Shaping an antibody Fv against a Lewinellaceae carrier domain-containing protein

The starting design was an antibody Fv whose heavy chain (HC) and light chain (LC) sat on neighbouring patches of the target, a carrier domain-containing protein from Lewinellaceae. All structures and binding effects here were predicted, not measured, and may be mistaken.

Target sequence: MEERILTFIKNDLLDDGQLDLTPEDDVLTTGLVSSLAVFRLIDFLEQTFRVRIPAEEMTIENFISVAAMSNYVRSRQTEQQV

Starting Fv: VH: QVQLQQSGPELVRPGASVKMSCKASGYTFTKYSIHWVKQRPGQALEWIGMIYPLADSTTLNQKFRGKATLNVDKSSNTAYMQLSSLTSEDSAVYYCARGGSDLDYWGQGTTLTVSS VL: DIQMTQSPASLSASVGETVTITCRASENFLSILTWYQQKQGKSPQLLVYNANKLAEGVPSRFSGSGSGTQFSLKINSLQPEDFGGYFCQHNFLGTWTFGGGTKLEVK

A model of the two together, with the target as the first chain:
């Protein structure tokens, strides 16, 4: 999951596949993912991992890093499968 | 033991440019942004912008576009800010600060005086 | 365009009093609210992060609260070392904005 999110960010959002980005790196407060790009990232997560992300759960804590996004998406997948 | 050591005070004439430095130590330089903050005497803090050394990417406050230029030297763990076309309005203390989700470590400040 | 409204701009209080400083942000999507303390002639210092979490070494008489667009910093039982400047700061997707500041002065 993390590897797919990292690949999307590097290649599709940043067009920099060589960037040394790790799952723990901050992608929001650093401005790495812009305000325009953040909605493309949310759409990617919803479509790729077949989850719905409610607006009230679009928080810094859930989206600050690839690791945070992965944990959040896994929790949504578990909840939606019940 | 995170430290940000800023360059010494500057006295310059109007119309000149100045370059000040912020040397980081005690952490992995490429993993945190470096922010620059202006404070005139008795005034509020004003965010100038940031540079993220990992991506070598810069974000500036629109007010400072054309005024401030931010750079890093990753080999020396040093951030730089250049201010151009100086006026008396640029006389201030300038801070650098390390950013994660907040500005947790600050430099001691560099005083810039622009005097005719 | 993030706007930060911090109030009051100036506040006089006595040692032992309780004071509250407020900040309002124009935006709350994917944002973080932080409080800093600045003593006269010194660099700012991190005080409260993520709206309500105390930075290391900050006394428990400080507390942050709020959510959405409305935030408060409360100082219970003021001590002599608490007088100085206080600033809120908002971070929205790499755009950082400071509030206008509050000068907390001894009465």

Numbering runs sequentially along each chain, and residues without an HC or LC label belong to the target.

The heavy chain lay along a target loop. HC K31 formed a salt bridge with D25, HC M50 and HC Y52 covered T30, and HC Y52 also reached L32. Backbone hydrogen bonds linked HC G100 to T29 and LC G94 to L28, while LC W96 bonded to the T29 backbone. LC F29, LC L30 and LC I32 shared a largely hydrophobic surface made of V38, F39, M58, T59 and I60. Each new design was built on, and compared with, the best one so far, called the template.

1. In HC L54Y/S101T, the original leucine had grazed L19, D20, L21 and D25, and the serine had grazed D26, T29 and I64. Predicted binding was reduced. HC Y54 lay against L19 and D20 and bonded to the D20 backbone, and HC T101 met I64, but LC W96 lost its bond to T29. The larger side chains may have shifted the fit at the centre of the site.

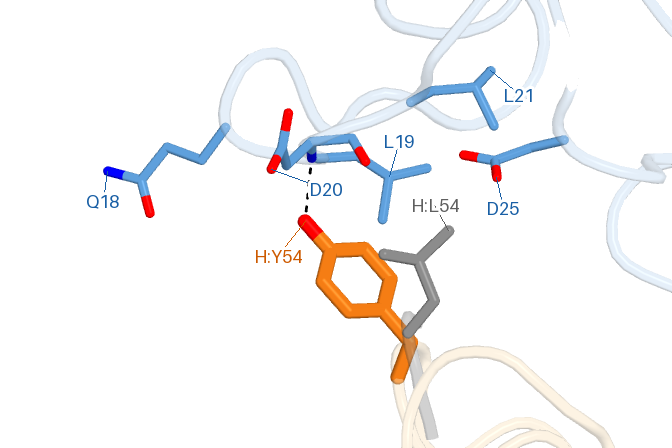
HC L54Y beside target L19, D20, L21 and D25, with the old side chain gray, the new one orange and target residues blue. Here and below, any dashes link polar atoms that lie close in one sampled model; the text goes by what most predictions agree on, which may be fewer bonds.

2. LC F29W/S31E/I32L altered CDR-L1, where LC F29 had rested on F39 and M58, LC I32 on I60, and LC S31 had only brushed I60. The design was inferior by the score. Contacts with I60 persisted, but the tryptophan kept only M58. Its larger ring perhaps fitted poorly between F39 and M58.

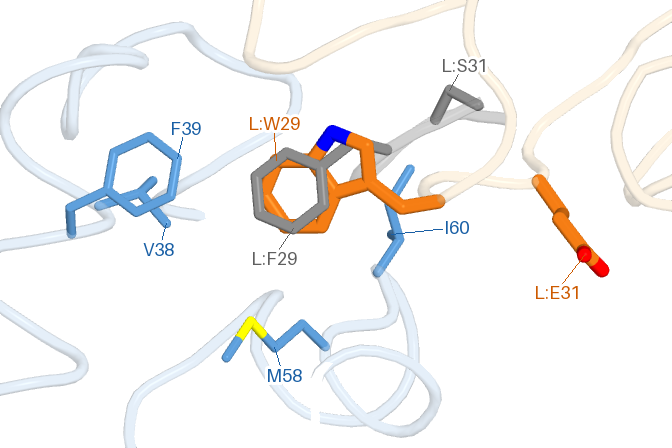
LC F29W and LC S31E with target V38, F39, M58 and I60.

3. HC L54Y/S101I returned to the leucine near L19 and D25 and the serine near T29 and I64. Predicted binding fell sharply. HC Y54 touched L19, HC I101 touched I64, and LC L30 and LC L93 gained contacts, while the bond from LC W96 to T29 again disappeared. Only HC position 101 differed from design 1, suggesting that isoleucine, bulkier and lacking a hydroxyl, suited it less than threonine.

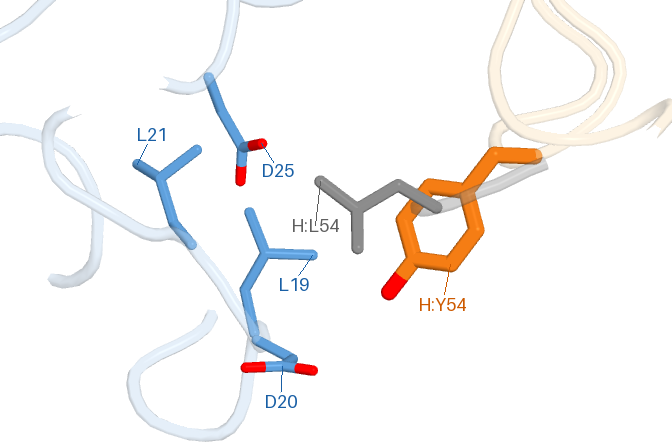
HC L54Y with target L19, D20, L21 and D25.

4. HC L54E/LC L30I replaced one leucine at the edge of D20 and D25 and another seated on V38, M58, T59 and I60. This design was far inferior by the score, and its position on the target could not be modelled reliably. Glutamate may have been repelled by the aspartates, and isoleucine, which branches nearer the backbone, may have fitted the hydrophobic patch badly.

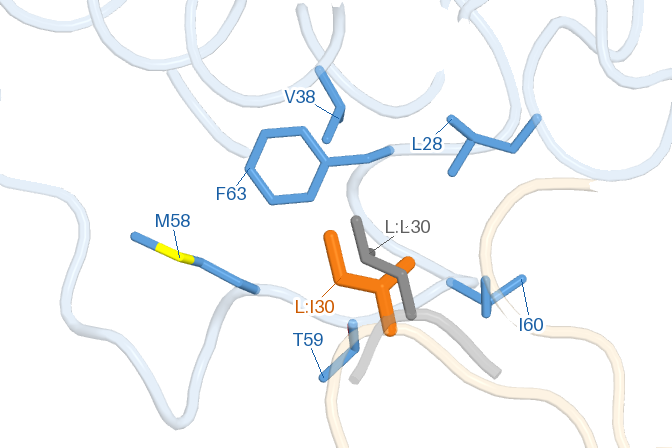
LC L30I among target L28, V38, M58, T59, I60 and F63.

5. In HC M50K/Y52F with LC G94S, the replaced heavy-chain residues had both covered T30, the tyrosine also touched L32, and the glycine had bonded to the L28 backbone. Predicted binding was greatly reduced, leaving no dependable arrangement to inspect. Burying a lysine charge against T30 was one plausible cost, though the other replacements could have contributed.

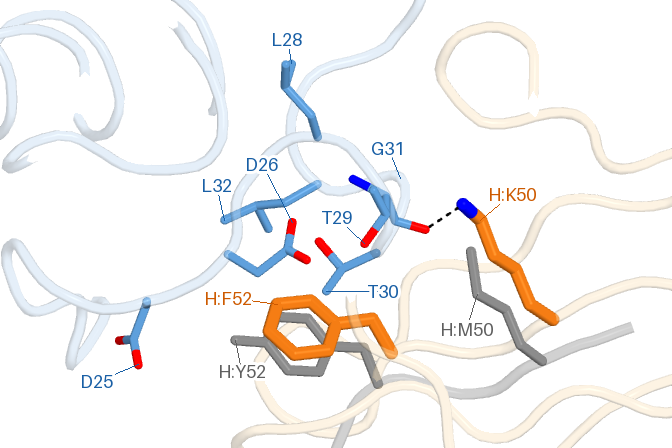
HC Y52F and HC M50K along the target loop from D25 to L32.

6. HC G100V/LC G94K gave side chains to two glycines whose backbones had bonded to T29 and L28, respectively. By the score, the result was much inferior. The placement of the Fv was uncertain, so contacts offered no explanation. A branched valine or a long, positive lysine may have been awkward so close to the target loop.

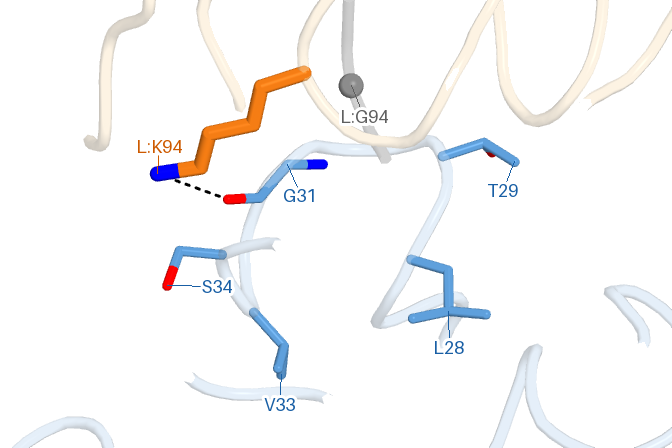
LC G94K near target L28, T29, G31, V33 and S34.

7. LC I32A/G94D shortened the residue resting on I60 and replaced the glycine bonded to L28. Predicted binding improved, and this design became the template. LC A32 now only skimmed I60, and LC D94 skimmed S34 and S35. LC W96 gained packing against T29, but HC G100 and LC N91 loosened their hold on T29, as did LC L30 on I60. These mostly lost contacts did not explain the gain, and neither replacement could be credited alone.

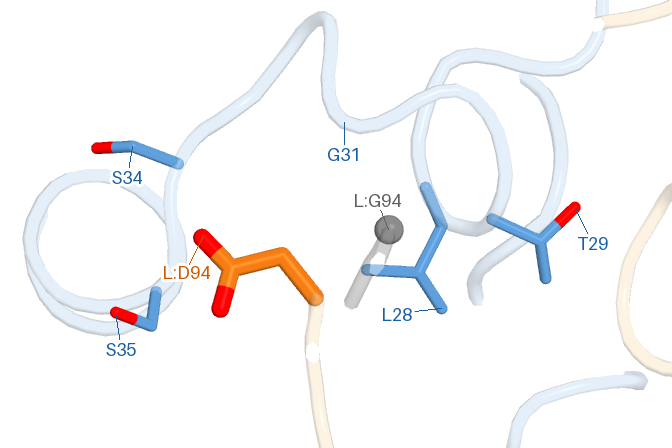
LC G94D with target L28, T29, G31, S34 and S35.

8. HC S101N/LC S31R changed two serines, both lightly touching I60 and the first also T29. A large reduction in predicted binding followed. HC N101 remained marginal and LC R31 found no lasting partner. HC G100 regained its bond to T29, while LC W96 lost its packing there. Together with designs 1 and 3, this hinted that HC position 101 preferred a small side chain.

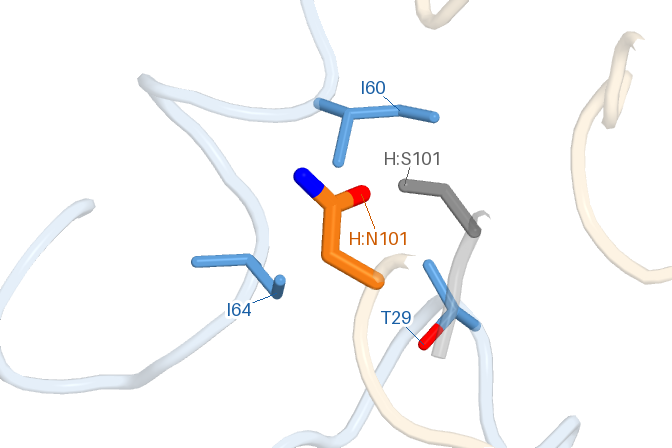
HC S101N beside target T29, I60 and I64.

9. In HC A55L/S57N with LC W96S, the alanine had brushed L19 and L32, the serine had brushed L32, and the tryptophan had leaned on T29. The design proved inferior by the score. HC L55 reached L32, HC N57 bonded to the T30 backbone, and LC K53 paired with E61. However, LC S96 had no stable contact, HC Y52 left L32 and LC L30 left T59. Peripheral gains apparently could not repay the loss of central packing.

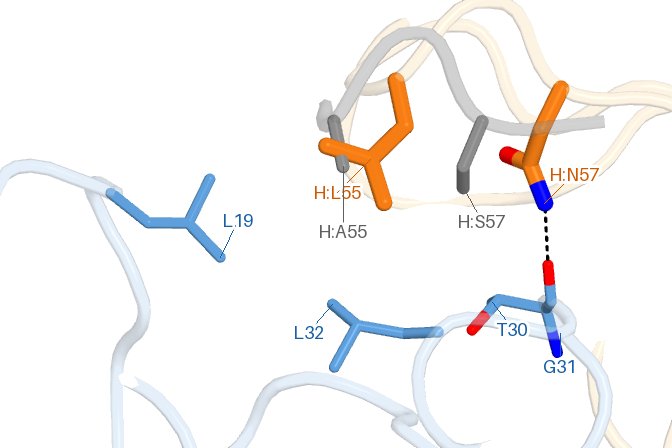
HC A55L and HC S57N with target L19, T30, G31 and L32.

10. HC S33R/Y52F/G100E involved a serine close to T29 and T30, the tyrosine on T30 and L32, and a glycine close to D26 and T29. Predicted binding dropped steeply, and no trustworthy pose emerged. Arginine may have crowded the loop, or glutamate may have been repelled by D26. HC Y52F had also appeared in design 5, but was never tested alone.

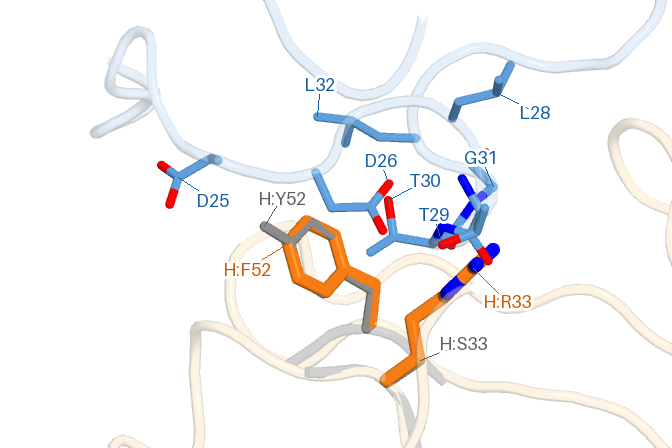
HC Y52F and HC S33R, laid onto the template's pose, with the target loop from D25 to L32.

11. HC S33D/A55P replaced small residues in slight contact with T29 and T30, and with L19 and L32, respectively. The score placed this design far below the template, and the model did not settle on a position for it. Aspartate added charge near an already acidic loop, while proline may have distorted CDR-H2.

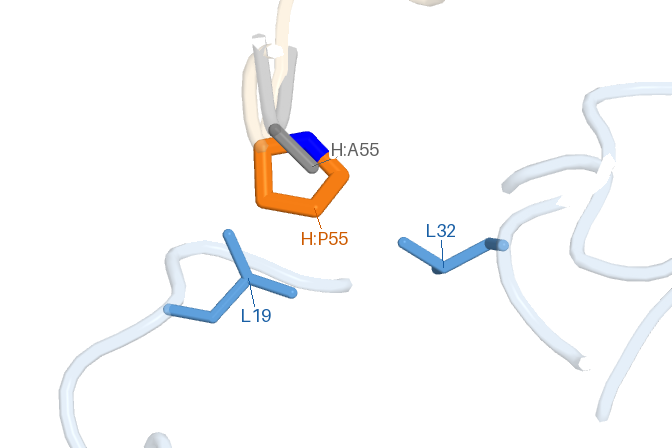
HC A55P, laid onto the template's pose, near target L19 and L32.

12. LC L30Y/W96T exchanged the leucine on V38, M58 and T59 and the tryptophan on T29. Predicted binding was strongly reduced. LC Y30 kept the leucine's partners and added F63 and a backbone bond with M58, whereas LC T96 made no persistent contact. As in design 9, removing the tryptophan was the likelier cost, perhaps because its ring also supported the neighbouring binder loops.

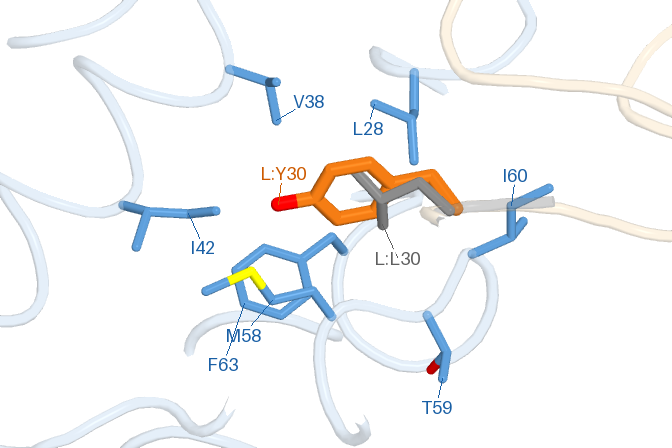
LC L30Y among target L28, V38, M58, T59, I60 and F63.

13. In HC G100R/LC L93F, the glycine had been just within reach of D26 and T29, and the leucine had rested on S35. The design was superior by the score and became the template, retaining LC I32A/G94D. HC R100 bonded to the E24 backbone and lay against D26, while LC F93 spread across L28, S34, S35 and V38. HC K31 also bonded to T22, although LC W96 lost its packing on T29. A positive side chain beside acidic residues and a broader hydrophobic ring could each have helped.

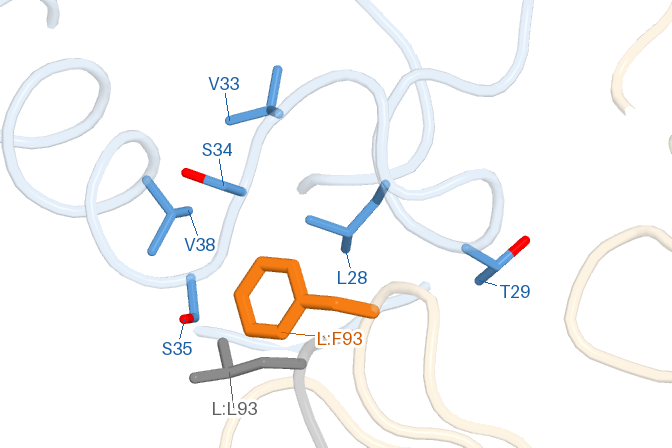
LC L93F with target L28, T29, V33, S34, S35 and V38.

14. HC L54R/S57I with LC F93N replaced a leucine now lying on D25, a serine without regular contact, and the phenylalanine spanning L28, S34, S35 and V38. Predicted binding declined. HC R54 formed salt bridges with D20 and D25, but HC K31 lost its own bridge to D25. HC I57 only grazed T30 and L32, and LC N93 met G31 and bonded to the V33 backbone. The new polar contacts probably fell short of replacing the ring's packing.

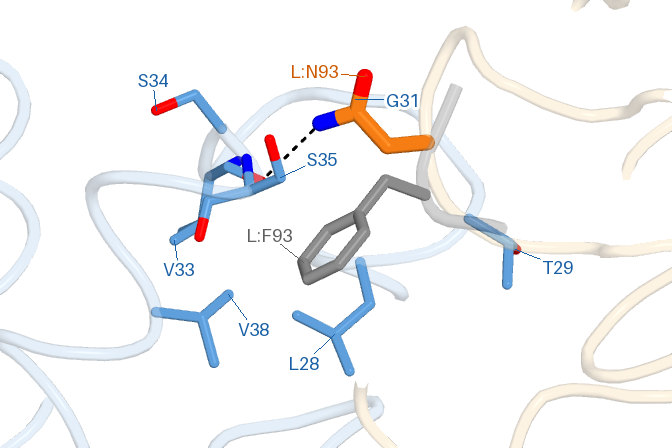
LC F93N with target L28, G31, V33, S34, S35 and V38.

15. HC R100G with LC L30I/F93L reversed both replacements of design 13, which had reached E24 and D26 and the surface from L28 to V38. It also changed the leucine on V38, M58, T59 and F63. The design was markedly inferior by the score. HC G100 bonded to T29 again, LC L93 held only S35, and LC I30 shifted to L28, M58 and I60. Both light-chain positions had thus lost V38, a possible contributor to the decline.

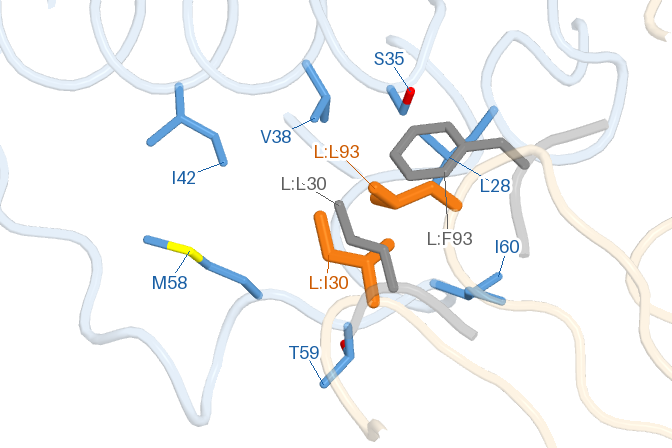
LC L30I and LC F93L with target L28, S35, V38, M58, T59 and I60.

16. HC R100T/LC L30N put short polar residues in place of the arginine at E24 and D26 and the leucine on V38, M58, T59 and F63. Predicted binding was much reduced. HC T100 made a backbone bond to T29, while HC S101 lost one. LC N30 merely brushed A55, E56 and T59, suggesting that an amide could not hold the hydrophobic patch, though the missing arginine may also have mattered.

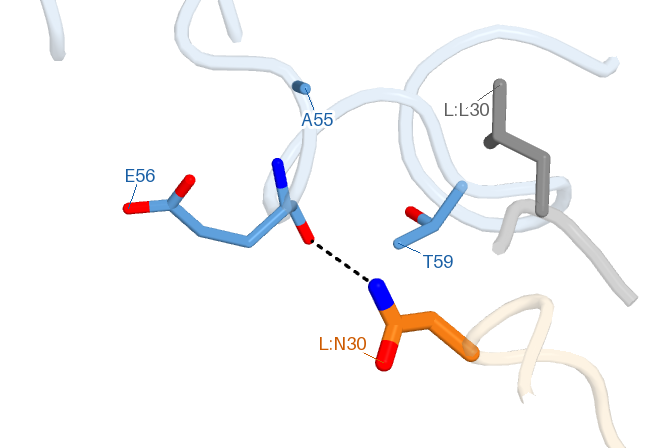
LC L30N near target A55, E56 and T59, with the template laid onto the new pose.

17. HC G99A/D102Y/L103P changed three CDR-H3 residues, none in sustained contact with the target. Predicted binding was improved, and the design took over as template. The new residues also stayed clear of the target, yet LC L30 gained L28, LC F92 gained S35 and LC F93 gained V33. The bonds from HC K31 to T22 and LC W96 to T29 were lost. The benefit was presumably indirect, perhaps from a stiffer loop or one less negative charge facing an acidic target.

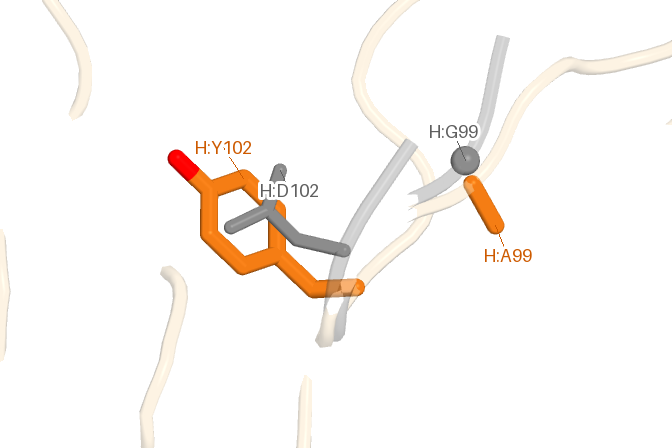
HC G99A and HC D102Y, with no target residue close enough to be drawn.

18. LC F29M/L30K replaced the phenylalanine on V38, F39 and M58 and the leucine on L28, V38, M58 and T59. By the score, this design was far inferior. LC M29 had no consistent contact, LC K30 lay against E56 and T59, and LC F92 and LC F93 lost S35 and V33, respectively. The charged lysine probably avoided the hydrophobic surface, which the flexible methionine also left uncovered.

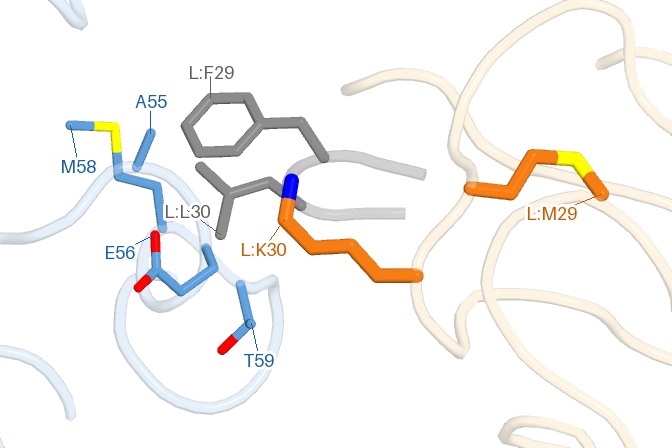
LC L30K and LC F29M near target A55, E56, M58 and T59, with the template laid onto the new pose.

Design 17 was the best overall, carrying HC G99A/G100R/D102Y/L103P and LC I32A/L93F/G94D. Its predicted binding was greatly improved over the start, and its interface was modelled with confidence.

Final Fv: VH: QVQLQQSGPELVRPGASVKMSCKASGYTFTKYSIHWVKQRPGQALEWIGMIYPLADSTTLNQKFRGKATLNVDKSSNTAYMQLSSLTSEDSAVYYCARARSYPDYWGQGTTLTVSS VL: DIQMTQSPASLSASVGETVTITCRASENFLSALTWYQQKQGKSPQLLVYNANKLAEGVPSRFSGSGSGTQFSLKINSLQPEDFGGYFCQHNFFDTWTFGGGTKLEVK

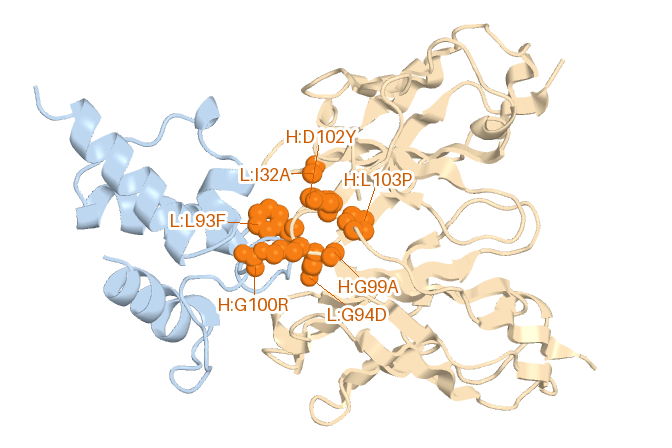
The whole final complex, with the target pale blue, the binder pale orange and side chains that differ from the start as orange spheres.

Because replacements came in groups, the preferences at single positions remained inferences. The predictions favoured hydrophobic cover for the surface around L28, V38, F39 and M58, supplied by phenylalanine at LC 29 and LC 93 and leucine at LC 30. Along the acidic stretch from E24 to D26, they favoured the long, positive HC K31 and HC R100. Between these patches, they favoured HC M50 and HC Y52 over T30, with the tyrosine also bonding to the D26 backbone, a small HC S101 bonding to T29, and LC D94 against T30 and G31. LC W96 seemed worth keeping even as its direct contacts faded.

The predictions disfavoured designs with polar or charged residues at LC 30, small ones at LC 96, larger ones at HC 101, or new heavy-chain acids facing the acidic loop. Added contacts at the rim did not make up for a weakened hold on the hydrophobic patch and the central loop.